User: A tyrosine on one of the target's helices lies in the middle of the site this nanobody is modelled to cover. The target is a colicin D immunity protein domain-containing protein from Pasteurellaceae, possibly just one domain of it.

Target sequence: MTELLKLAIDFHNKKISVNEFQELYLDKWNGGTKGATQDEQNKEISIYYATECYNPNGIYLHNGEIDEVQLRKEIAEHLRELKLVD

Starting nanobody: QVQLQESGGGLVQAGGSLRLSCAASGSGISVYSPGWYRQAPGKQRELVAAILRRGKLEYANSVKGRFTISRDNAANTVYLQMNSLKPEDTAVYYCNVFVRYGGSPGHFYWGQGTQVTVSS

The predicted pose of the binder on its target:
């Protein structure tokens, strides 16, 4: 399990806030984790772009932006597909 | 649906340059986050460069200073200028776009790839 996926699991389990998660995930991103499987890398990429779409101001979302509810839903789906969460 | 067509690949000597193009087409296209990835035989696909929706440019460390991603929104085309090419840059290069409409889940679209071969 990669460092990026562990960070996503911590976010899913509410160990860190959405704004903290966005800051850490986007900062750690460097094109994919060395040694990740292809499936893990694909999900890391999908989570990166979903997280990049998150706008903390949920009232003033532009087209293509999402709020925390949608971000959590998408990340949960990605983690579930990797069998990392229920 | 978004369709992507890469072009500009080929054979080049080390130290040379190539410019890749990726033309996007399809109904209602809006290219939010275009990018280039590459895959060498027996290796995982890796990010080369991307333009994120907030304008940030991302590059793999191995290509920083040598490659430049850019886009022409009027032509719905994204480019990768590759300078100072090395044999290690040999791969199939894929363009992709990440597209999200409203708050719906986003989708990735991938081109079929263009071969780049750098000879020593």
């Amino acid at each position: 399990m990669t460092e990026l996926l562990k960070l996503a699991i911590d976010f899913h389990n509410k160990k860190i806030s959405v704004n903290e998660f966005q800051e850490l995930y986007l900062d750690k991103w460097n094109g994919g984790t060395k040694g990740a499987t292809q499936d893990e890398q694909n999900k890391e990429i999908s989570i990166y772009y979903a997280t990049e779409c998150y706008n903390p101001n949920g009232i003033y979302l532009h087209n293509g932006e999402i709020d925390e509810v949608q971000l959590r839903k998408e990340i949960a789906e990605h983690l579930r597909e990797l069998k990392l969460v229920d | 649906q978004v369709q992507l067509q890469e072009s500009g690949g080929g054979l080049v000597q080390a130290g040379g340059s190539l410019r890749l193009s990726c033309a996007a087409s399809g109904s209602g296209i809006s290219v939010y986050s275009p990018g280039w990835y590459r895959q060498a035989p027996g290796k995982q696909r890796e990010l080369v460069a991307a333009i994120l929706r907030r304008g940030k440019l991302e590059y793999a460390n191995s290509v920083k200073g040598r490659f430049t991603i850019s886009r022409d929104n009027a032509a719905n085309t994204v480019y990768l200028q590759m300078n100072s090419l090395k044999p290690e840059d040999t791969a199939v290069y894929y363009c992709n776009v990440f597209v999200r409409y409203g708050g719906s889940p986003g989708h990735f679209y991938w081109g079929q790839g263009t071969q780049v071969t750098v000879s020593s």

How do the two meet?

Model: That residue is the target's Tyr49, and the binder surrounds it with Ser33 in CDR1, Leu52 in CDR2, and Phe98 and Phe108 in CDR3. Numbering runs sequentially along each chain and follows no antibody scheme. All structures and outcomes here are computed, with nothing measured in a lab. Each variant is compared with the template, meaning the best design so far.

User: What does F108I do in CDR3?

Model: Predicted binding is much stronger, and this variant becomes the template. Phenylalanine rests on the target's Ile45 and Tyr49, while isoleucine keeps both and adds Asn42 and Ser46. The compact, branched side chain probably fits this helix face better than a flat ring. The binder's Tyr37 also gains a hydrogen bond to target Tyr49, although its Arg100 loses some packing.

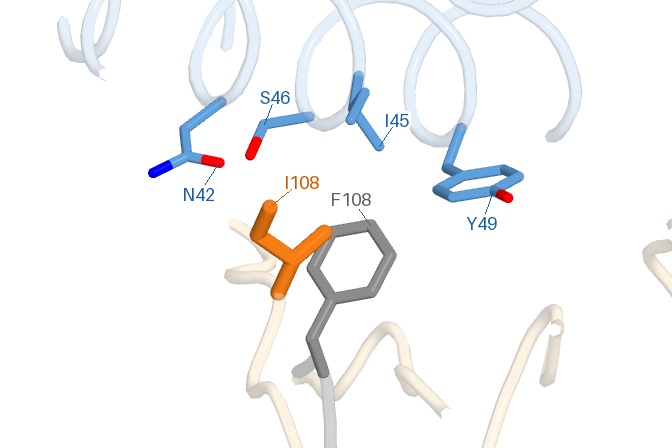
F108I is shown with the old side chain in gray, the new one in orange, and target residues Asn42, Ile45, Ser46 and Tyr49 in blue. Throughout, dashed lines are the polar contacts of just the one model drawn; the text goes by what most predictions agree on, which may be fewer bonds.

User: What about L52F+R54E in CDR2?

Model: The pair is expected to hurt, so the template stays. Phe52 keeps leucine's contacts and adds the target's Trp29. Glu54, however, loses arginine's hydrogen bond to target His62 and salt bridge with Glu65. An acid may be unwelcome beside this acidic patch, but the two replacements cannot be judged separately.

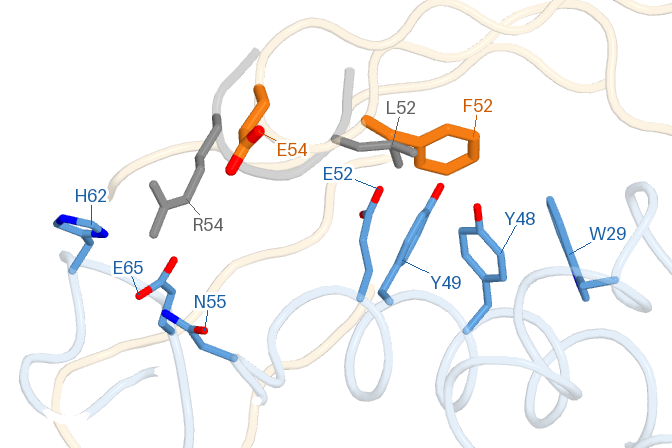
L52F+R54E is shown with target residues including Trp29, Tyr49, His62 and Glu65.

User: And G103L+I108E in CDR3?

Model: This variant is predicted to bind far more weakly and is dropped. Glu108 forms a salt bridge with the target's Lys43 and hydrogen bonds to Ser46, but leaves Ile45 and Tyr49. Leu103 keeps a backbone hydrogen bond to target Gln70 and loses the one to Lys73. The new polar contacts may be a poor trade for hydrophobic packing, though Leu103 could share the blame.

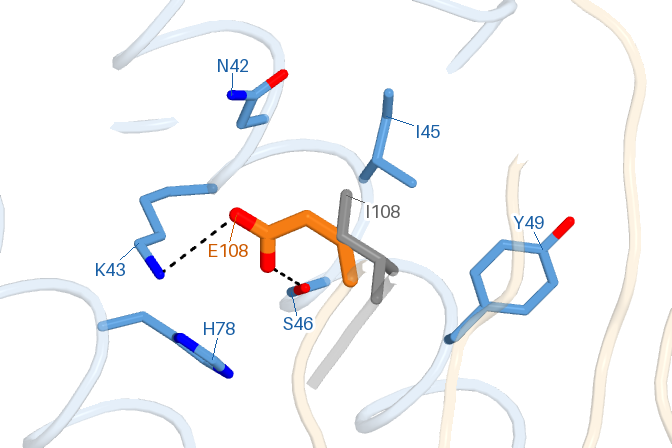
I108E is shown with target residues including Lys43, Ile45, Ser46 and Tyr49.

User: How does P105V, in the same loop, fare?

Model: It is expected to help and is carried forward. Proline lies against the target's Lys73, Glu74 and Glu77, and valine extends that contact to His78. Opening the proline ring may let the loop settle along this helix while keeping a small nonpolar side chain there. The binder's His107 does give up a hydrogen bond to target Glu77.

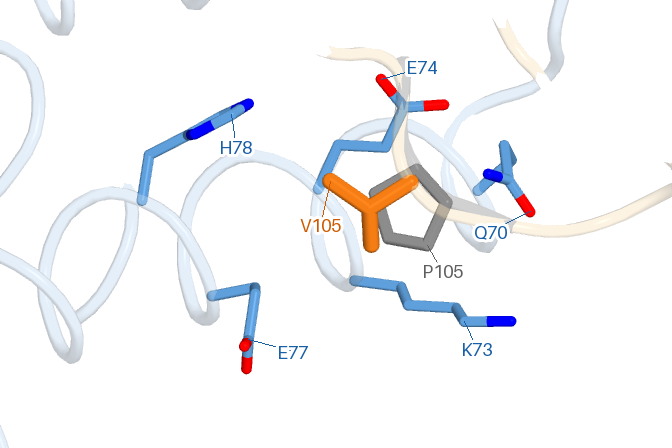
P105V is shown beside target residues Gln70, Lys73, Glu74, Glu77 and His78.

User: What happens next door with S104A?

Model: Predicted binding is about the same, and the template keeps serine. Its backbone hydrogen bond to the target's Gln70 gives way to glancing contact with Gln70 and Glu74, suggesting that neither this bond nor the hydroxyl matters much.

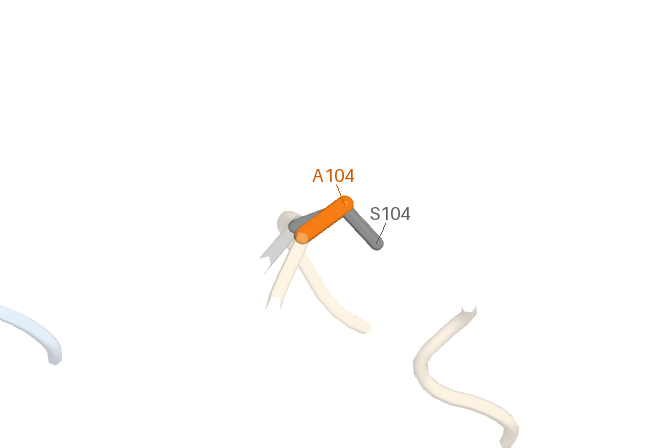
S104A is shown with no target residue near enough to draw.

User: What of R53Q+G106T, spanning CDR2 and CDR3?

Model: Predicted binding is much weaker, so neither is kept. Gln53 trades arginine's salt bridges with the target's Glu52 and Glu65 for hydrogen bonds to Tyr49 and the Asn63 backbone. Thr106 touches target Tyr49 and bonds to Glu74, but loses glycine's backbone hydrogen bonds to Glu74 and His78. A side chain here may disturb the loop's close approach, although the pair leaves the cause open.

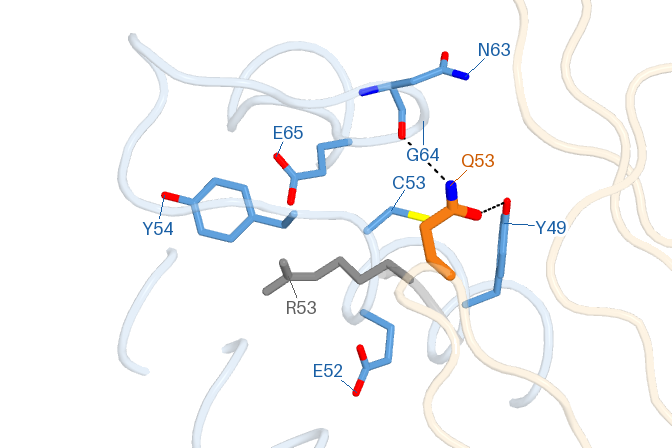
R53Q is shown with target residues including Tyr49, Glu52, Asn63 and Glu65.

User: And V105H in CDR3?

Model: It is expected to hurt badly, and valine stays. Histidine retains only the target's Glu74, losing Lys73, Glu77 and His78. Since valine and proline both cover more of this helix, the larger polar ring probably fits poorly.

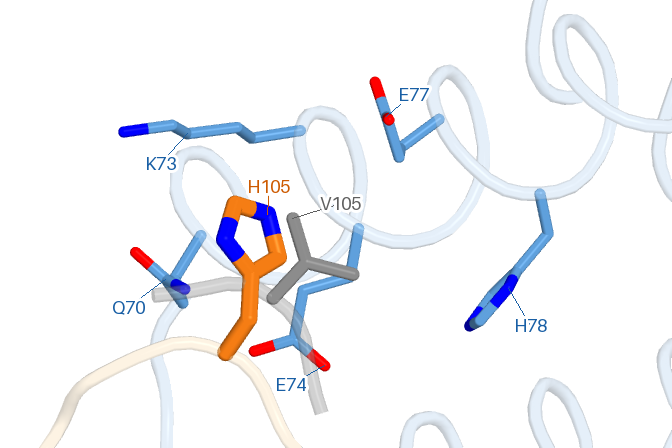
V105H is shown beside target residues Gln70, Lys73, Glu74, Glu77 and His78.

User: What does L52M+R100G do?

Model: The variant is predicted to bind much more weakly and is set aside. Met52 keeps leucine's packing on the target's Tyr49 and Glu52 and adds Tyr48. In CDR3, Gly100 loses arginine's salt bridge with target Glu74 and hydrogen bond to the Gly64 backbone. The binder's Arg53 also loses its salt bridges. Removing Arg100 plausibly loosens the loop, but methionine may contribute too.

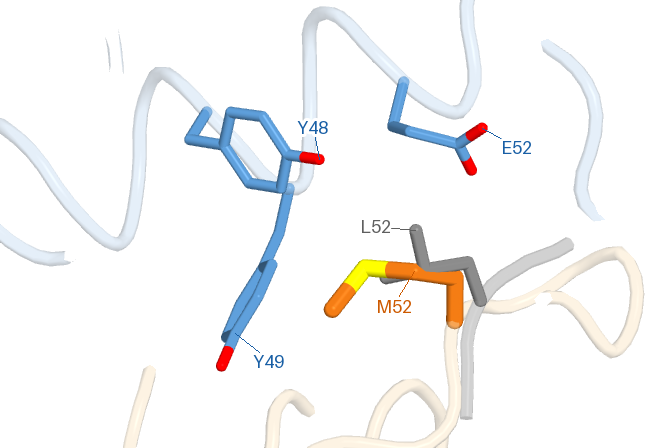
L52M is shown against target residues Tyr48, Tyr49 and Glu52.

User: How about R53H alone?

Model: Predicted binding hardly changes, so arginine remains. Histidine gives up the salt bridges with the target's Glu52 and Glu65, yet still hydrogen-bonds to Glu52 and rests against it and Cys53. This position apparently can do without the salt bridges, so their loss alone is unlikely to explain R53Q+G106T.

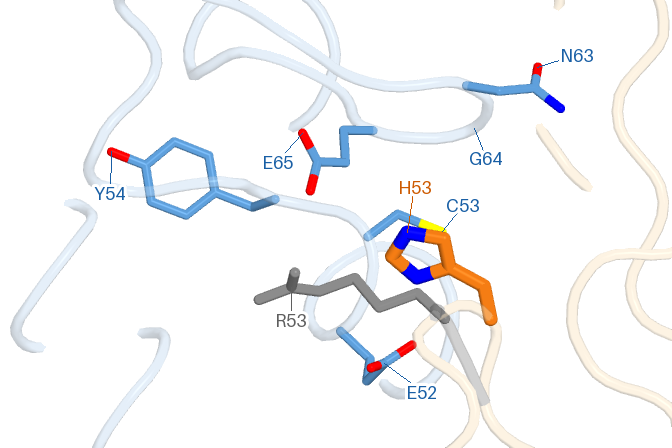
R53H is shown with target residues including Glu52, Cys53, Gly64 and Glu65.

User: And L52Y alone?

Model: Predicted binding is weaker, and leucine stays. Tyrosine hydrogen-bonds to the target's Trp29 and lies against Tyr48 and Tyr49, but leaves Glu52. The binder also loses Arg53's salt bridge with Glu52 and Tyr37's hydrogen bond to Tyr49. The bulky ring may make its own contacts at its neighbours' expense.

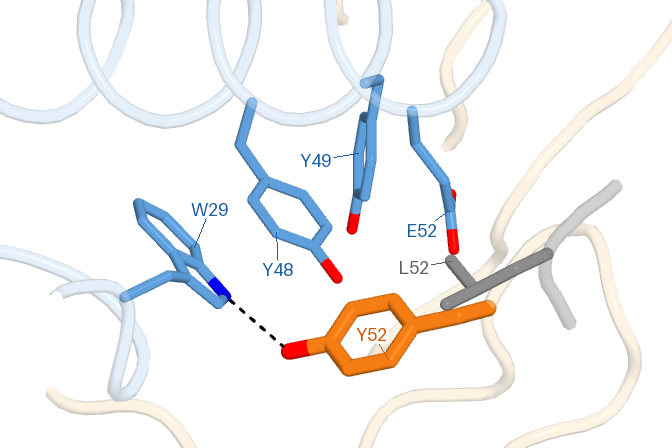
L52Y is shown among target residues Trp29, Tyr48, Tyr49 and Glu52.

User: What comes of G103I+S104E in CDR3?

Model: Together they are expected to hurt, leaving the template unchanged. Their backbone hydrogen bonds to the target's Gln70 and Lys73 persist, so the local contacts do not explain the result. Elsewhere, losses include the contact between binder His107 and target His78, which may reflect a shifted loop.

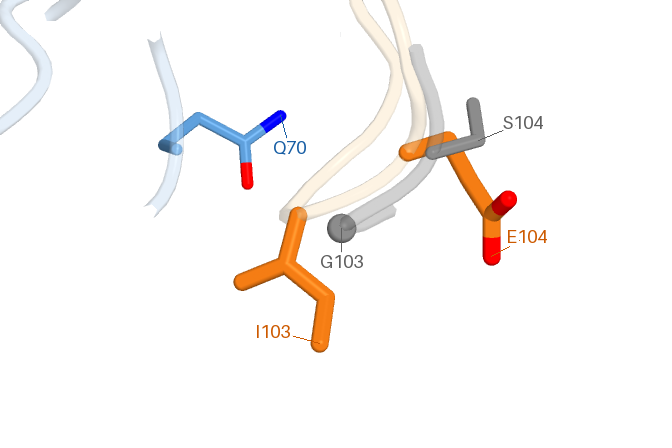
G103I+S104E is shown near target residue Gln70.

User: What about S33E+L52I, in CDR1 and CDR2?

Model: This variant is predicted to bind more weakly and is not kept. Both positions still touch the target's Tyr49, and Ile52 keeps Glu52 while adding Tyr48. The binder's Tyr37 and Arg53 each lose hydrogen bonding, however. Added charge or altered branching might unsettle the fit around the central tyrosine, but neither is isolated.

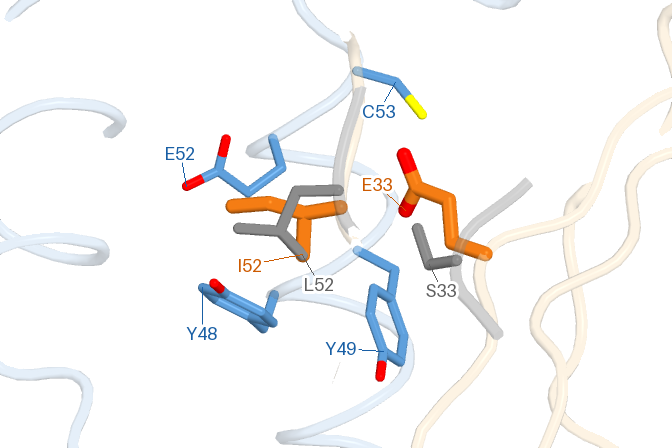
S33E+L52I is shown with target residues Tyr48, Tyr49, Glu52 and Cys53.

User: And P34G+K56R, in the same two loops?

Model: This variant is predicted to bind more tightly and becomes the template. Neither old residue has a lasting target contact. Arg56 now hydrogen-bonds to the target's Tyr48 and Leu26 backbone and lies against Leu26 and Glu52. Gly34 only grazes target Tyr49, but the binder's adjacent Gly35 gains a backbone hydrogen bond to it. Arginine's broad hydrogen-bonding tip and a freer CDR1 backbone could both contribute, even as binder Arg53 loses its salt bridge with Glu52.

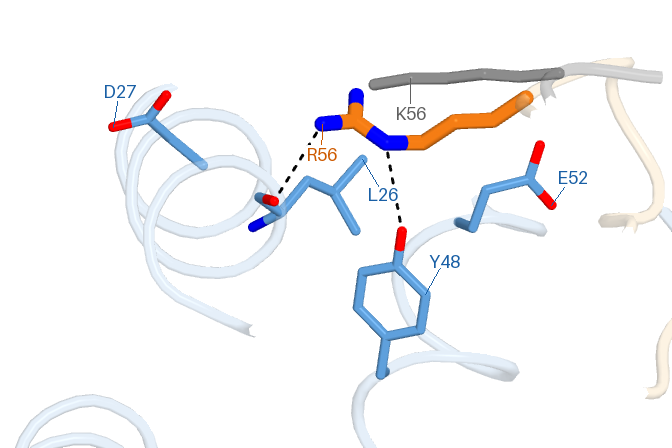
K56R is shown, with the old binder laid onto the new pose, beside target residues Leu26, Asp27, Tyr48 and Glu52.

User: How does R100T+G103N do in CDR3?

Model: Predicted binding is weaker, so the template stands. Thr100 loses arginine's links to the target's Glu74 and Gly64, while position 103 has only marginal contact before and after. That points toward Arg100 as useful, though it is again replaced alongside another residue.

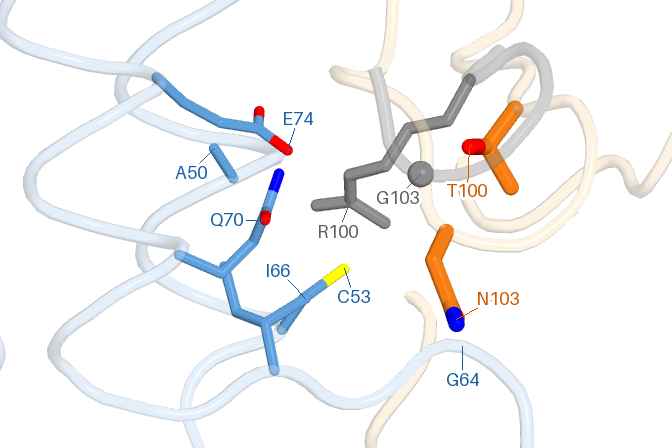
R100T+G103N is shown with target residues including Gly64, Gln70 and Glu74.

User: What about I108T?

Model: It is expected to hurt, and isoleucine stays. Threonine keeps the target's Tyr49 and hydrogen-bonds to Ser46, but no longer packs against Asn42 or Ile45. As with glutamate here, a polar contact seems not to make up for lost nonpolar coverage.

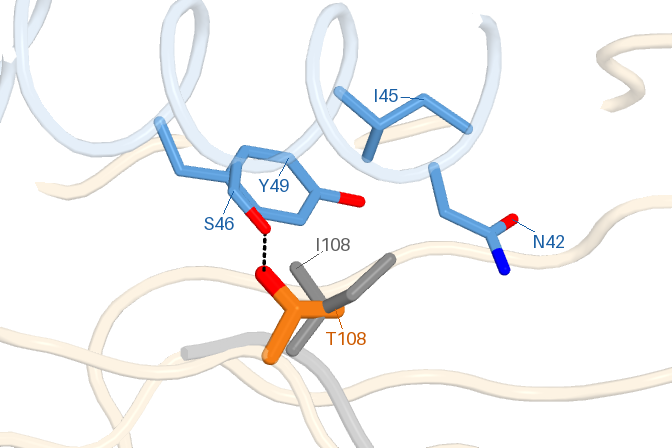
I108T is shown against target residues Asn42, Ile45, Ser46 and Tyr49.

User: And R54T in CDR2?

Model: Predicted binding is essentially level, and the template keeps arginine. Threonine holds on to the target's Glu52 but drops contacts with Cys53, Tyr54 and Asn55 and the salt bridge with Glu65. The binder's Arg53 picks up a salt bridge with Glu65, which may compensate. A residue with many contacts can still be replaceable.

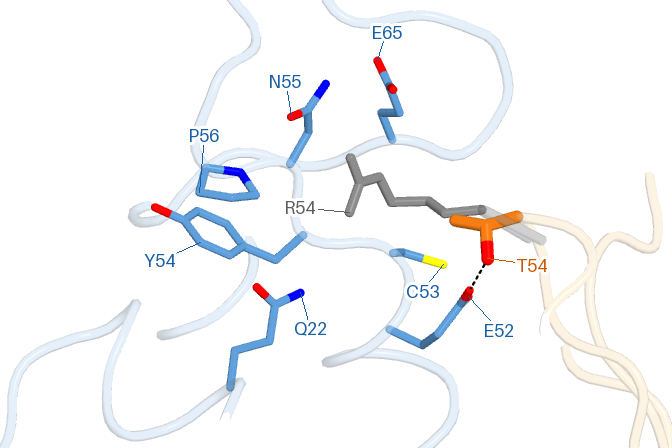
R54T is shown with target residues including Glu52, Tyr54, Asn55 and Glu65.

User: What does R54Q+E58F do in that loop?

Model: It is predicted to bind far more weakly and is discarded. Gln54 only brushes the target's Glu52 and Glu65. Phe58 touches target Asn30, abandoning glutamate's hydrogen bond and packing with Tyr48. Since position 54 tolerates threonine, Phe58 is a reasonable suspect, but glutamine also lacks threonine's bonds to Glu52.

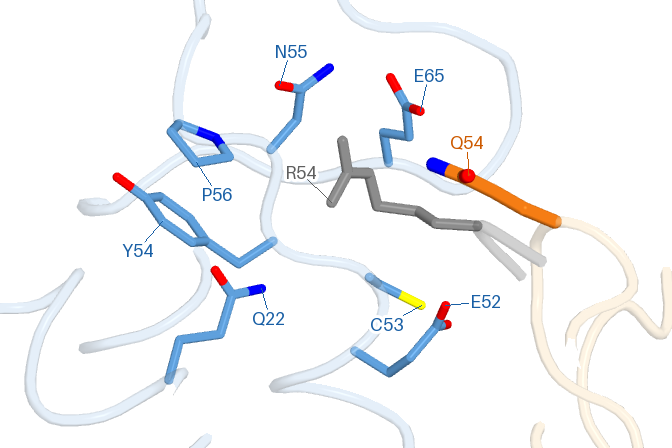
R54Q is shown with target residues including Glu52, Cys53, Asn55 and Glu65.

User: How about G103S in CDR3?

Model: It is expected to make little difference, so glycine stays. Faint contact with the target's Gln70 and Lys73 becomes backbone hydrogen bonding. A small side chain seems to fit, but the added bonds bring no clear predicted gain.

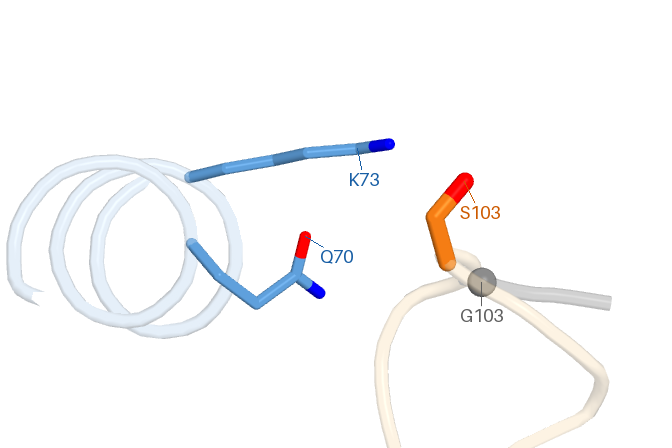
G103S is shown beside target residues Gln70 and Lys73.

User: And G35K in CDR1?

Model: Predicted binding is much weaker, and glycine is retained. Lysine lies against the target's Tyr48 and Tyr49, but Tyr49 loses its hydrogen bonds with this position's backbone and with binder Tyr37. A long side chain probably crowds the space that the central tyrosine occupies.

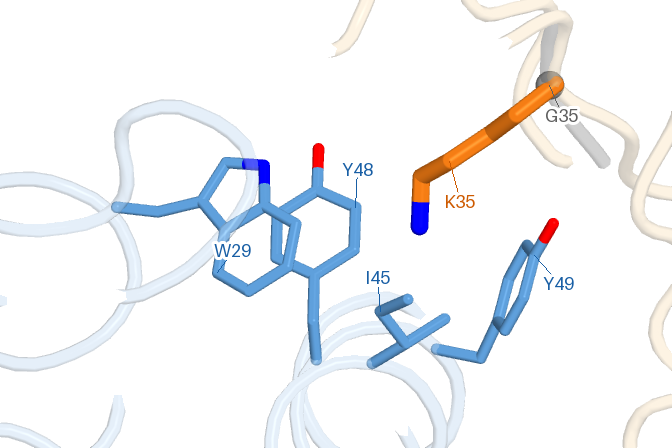
G35K is shown among target residues Trp29, Ile45, Tyr48 and Tyr49.

User: Which design is best overall?

Model: It is the template carrying P34G+K56R+P105V+F108I, predicted to bind much more tightly than the start, with a confidently modelled interface.

Final sequence: QVQLQESGGGLVQAGGSLRLSCAASGSGISVYSGGWYRQAPGKQRELVAAILRRGRLEYANSVKGRFTISRDNAANTVYLQMNSLKPEDTAVYYCNVFVRYGGSVGHIYWGQGTQVTVSS

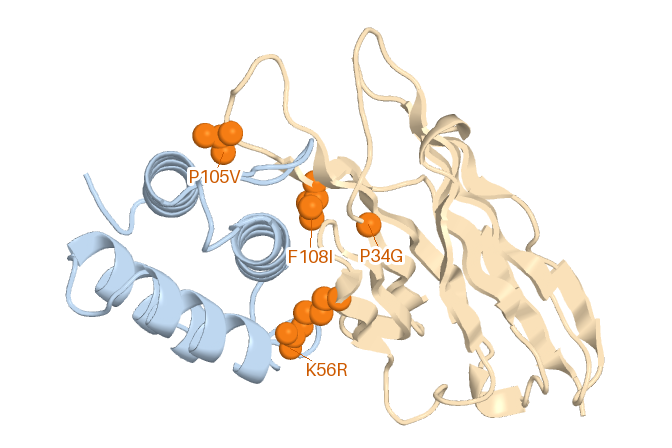
The whole final complex is shown with the target in pale blue, the binder in pale orange, and side chains that differ from the start as orange spheres.

User: What does this target want from a binder?

Model: The predictions favor a close, uncrowded fit around the target's Tyr49. On the binder, that means isoleucine at 108, also covering target Ile45, leucine at 52, and glycine at 35, with Tyr37 and Phe98 completing the surroundings. Binder position 105 does best with valine, lying along the target helix from Lys73 to His78.

Around that core, the binder's Gly34 and Arg56 are favored as a pair. Its Arg100, facing target Glu74, its Glu58, facing target Tyr48, and its Gly106 look worth keeping, though that evidence comes only from paired replacements. There is more freedom elsewhere in the binder, where His53, Thr54, Ser103 and Ala104 are each tolerated singly.

The predictions argue against phenylalanine or a polar residue at 108, histidine at 105, tyrosine at 52 and lysine at 35. They also discourage gaining a hydrogen bond or salt bridge at the cost of the fit around the target's Ile45 and Tyr49.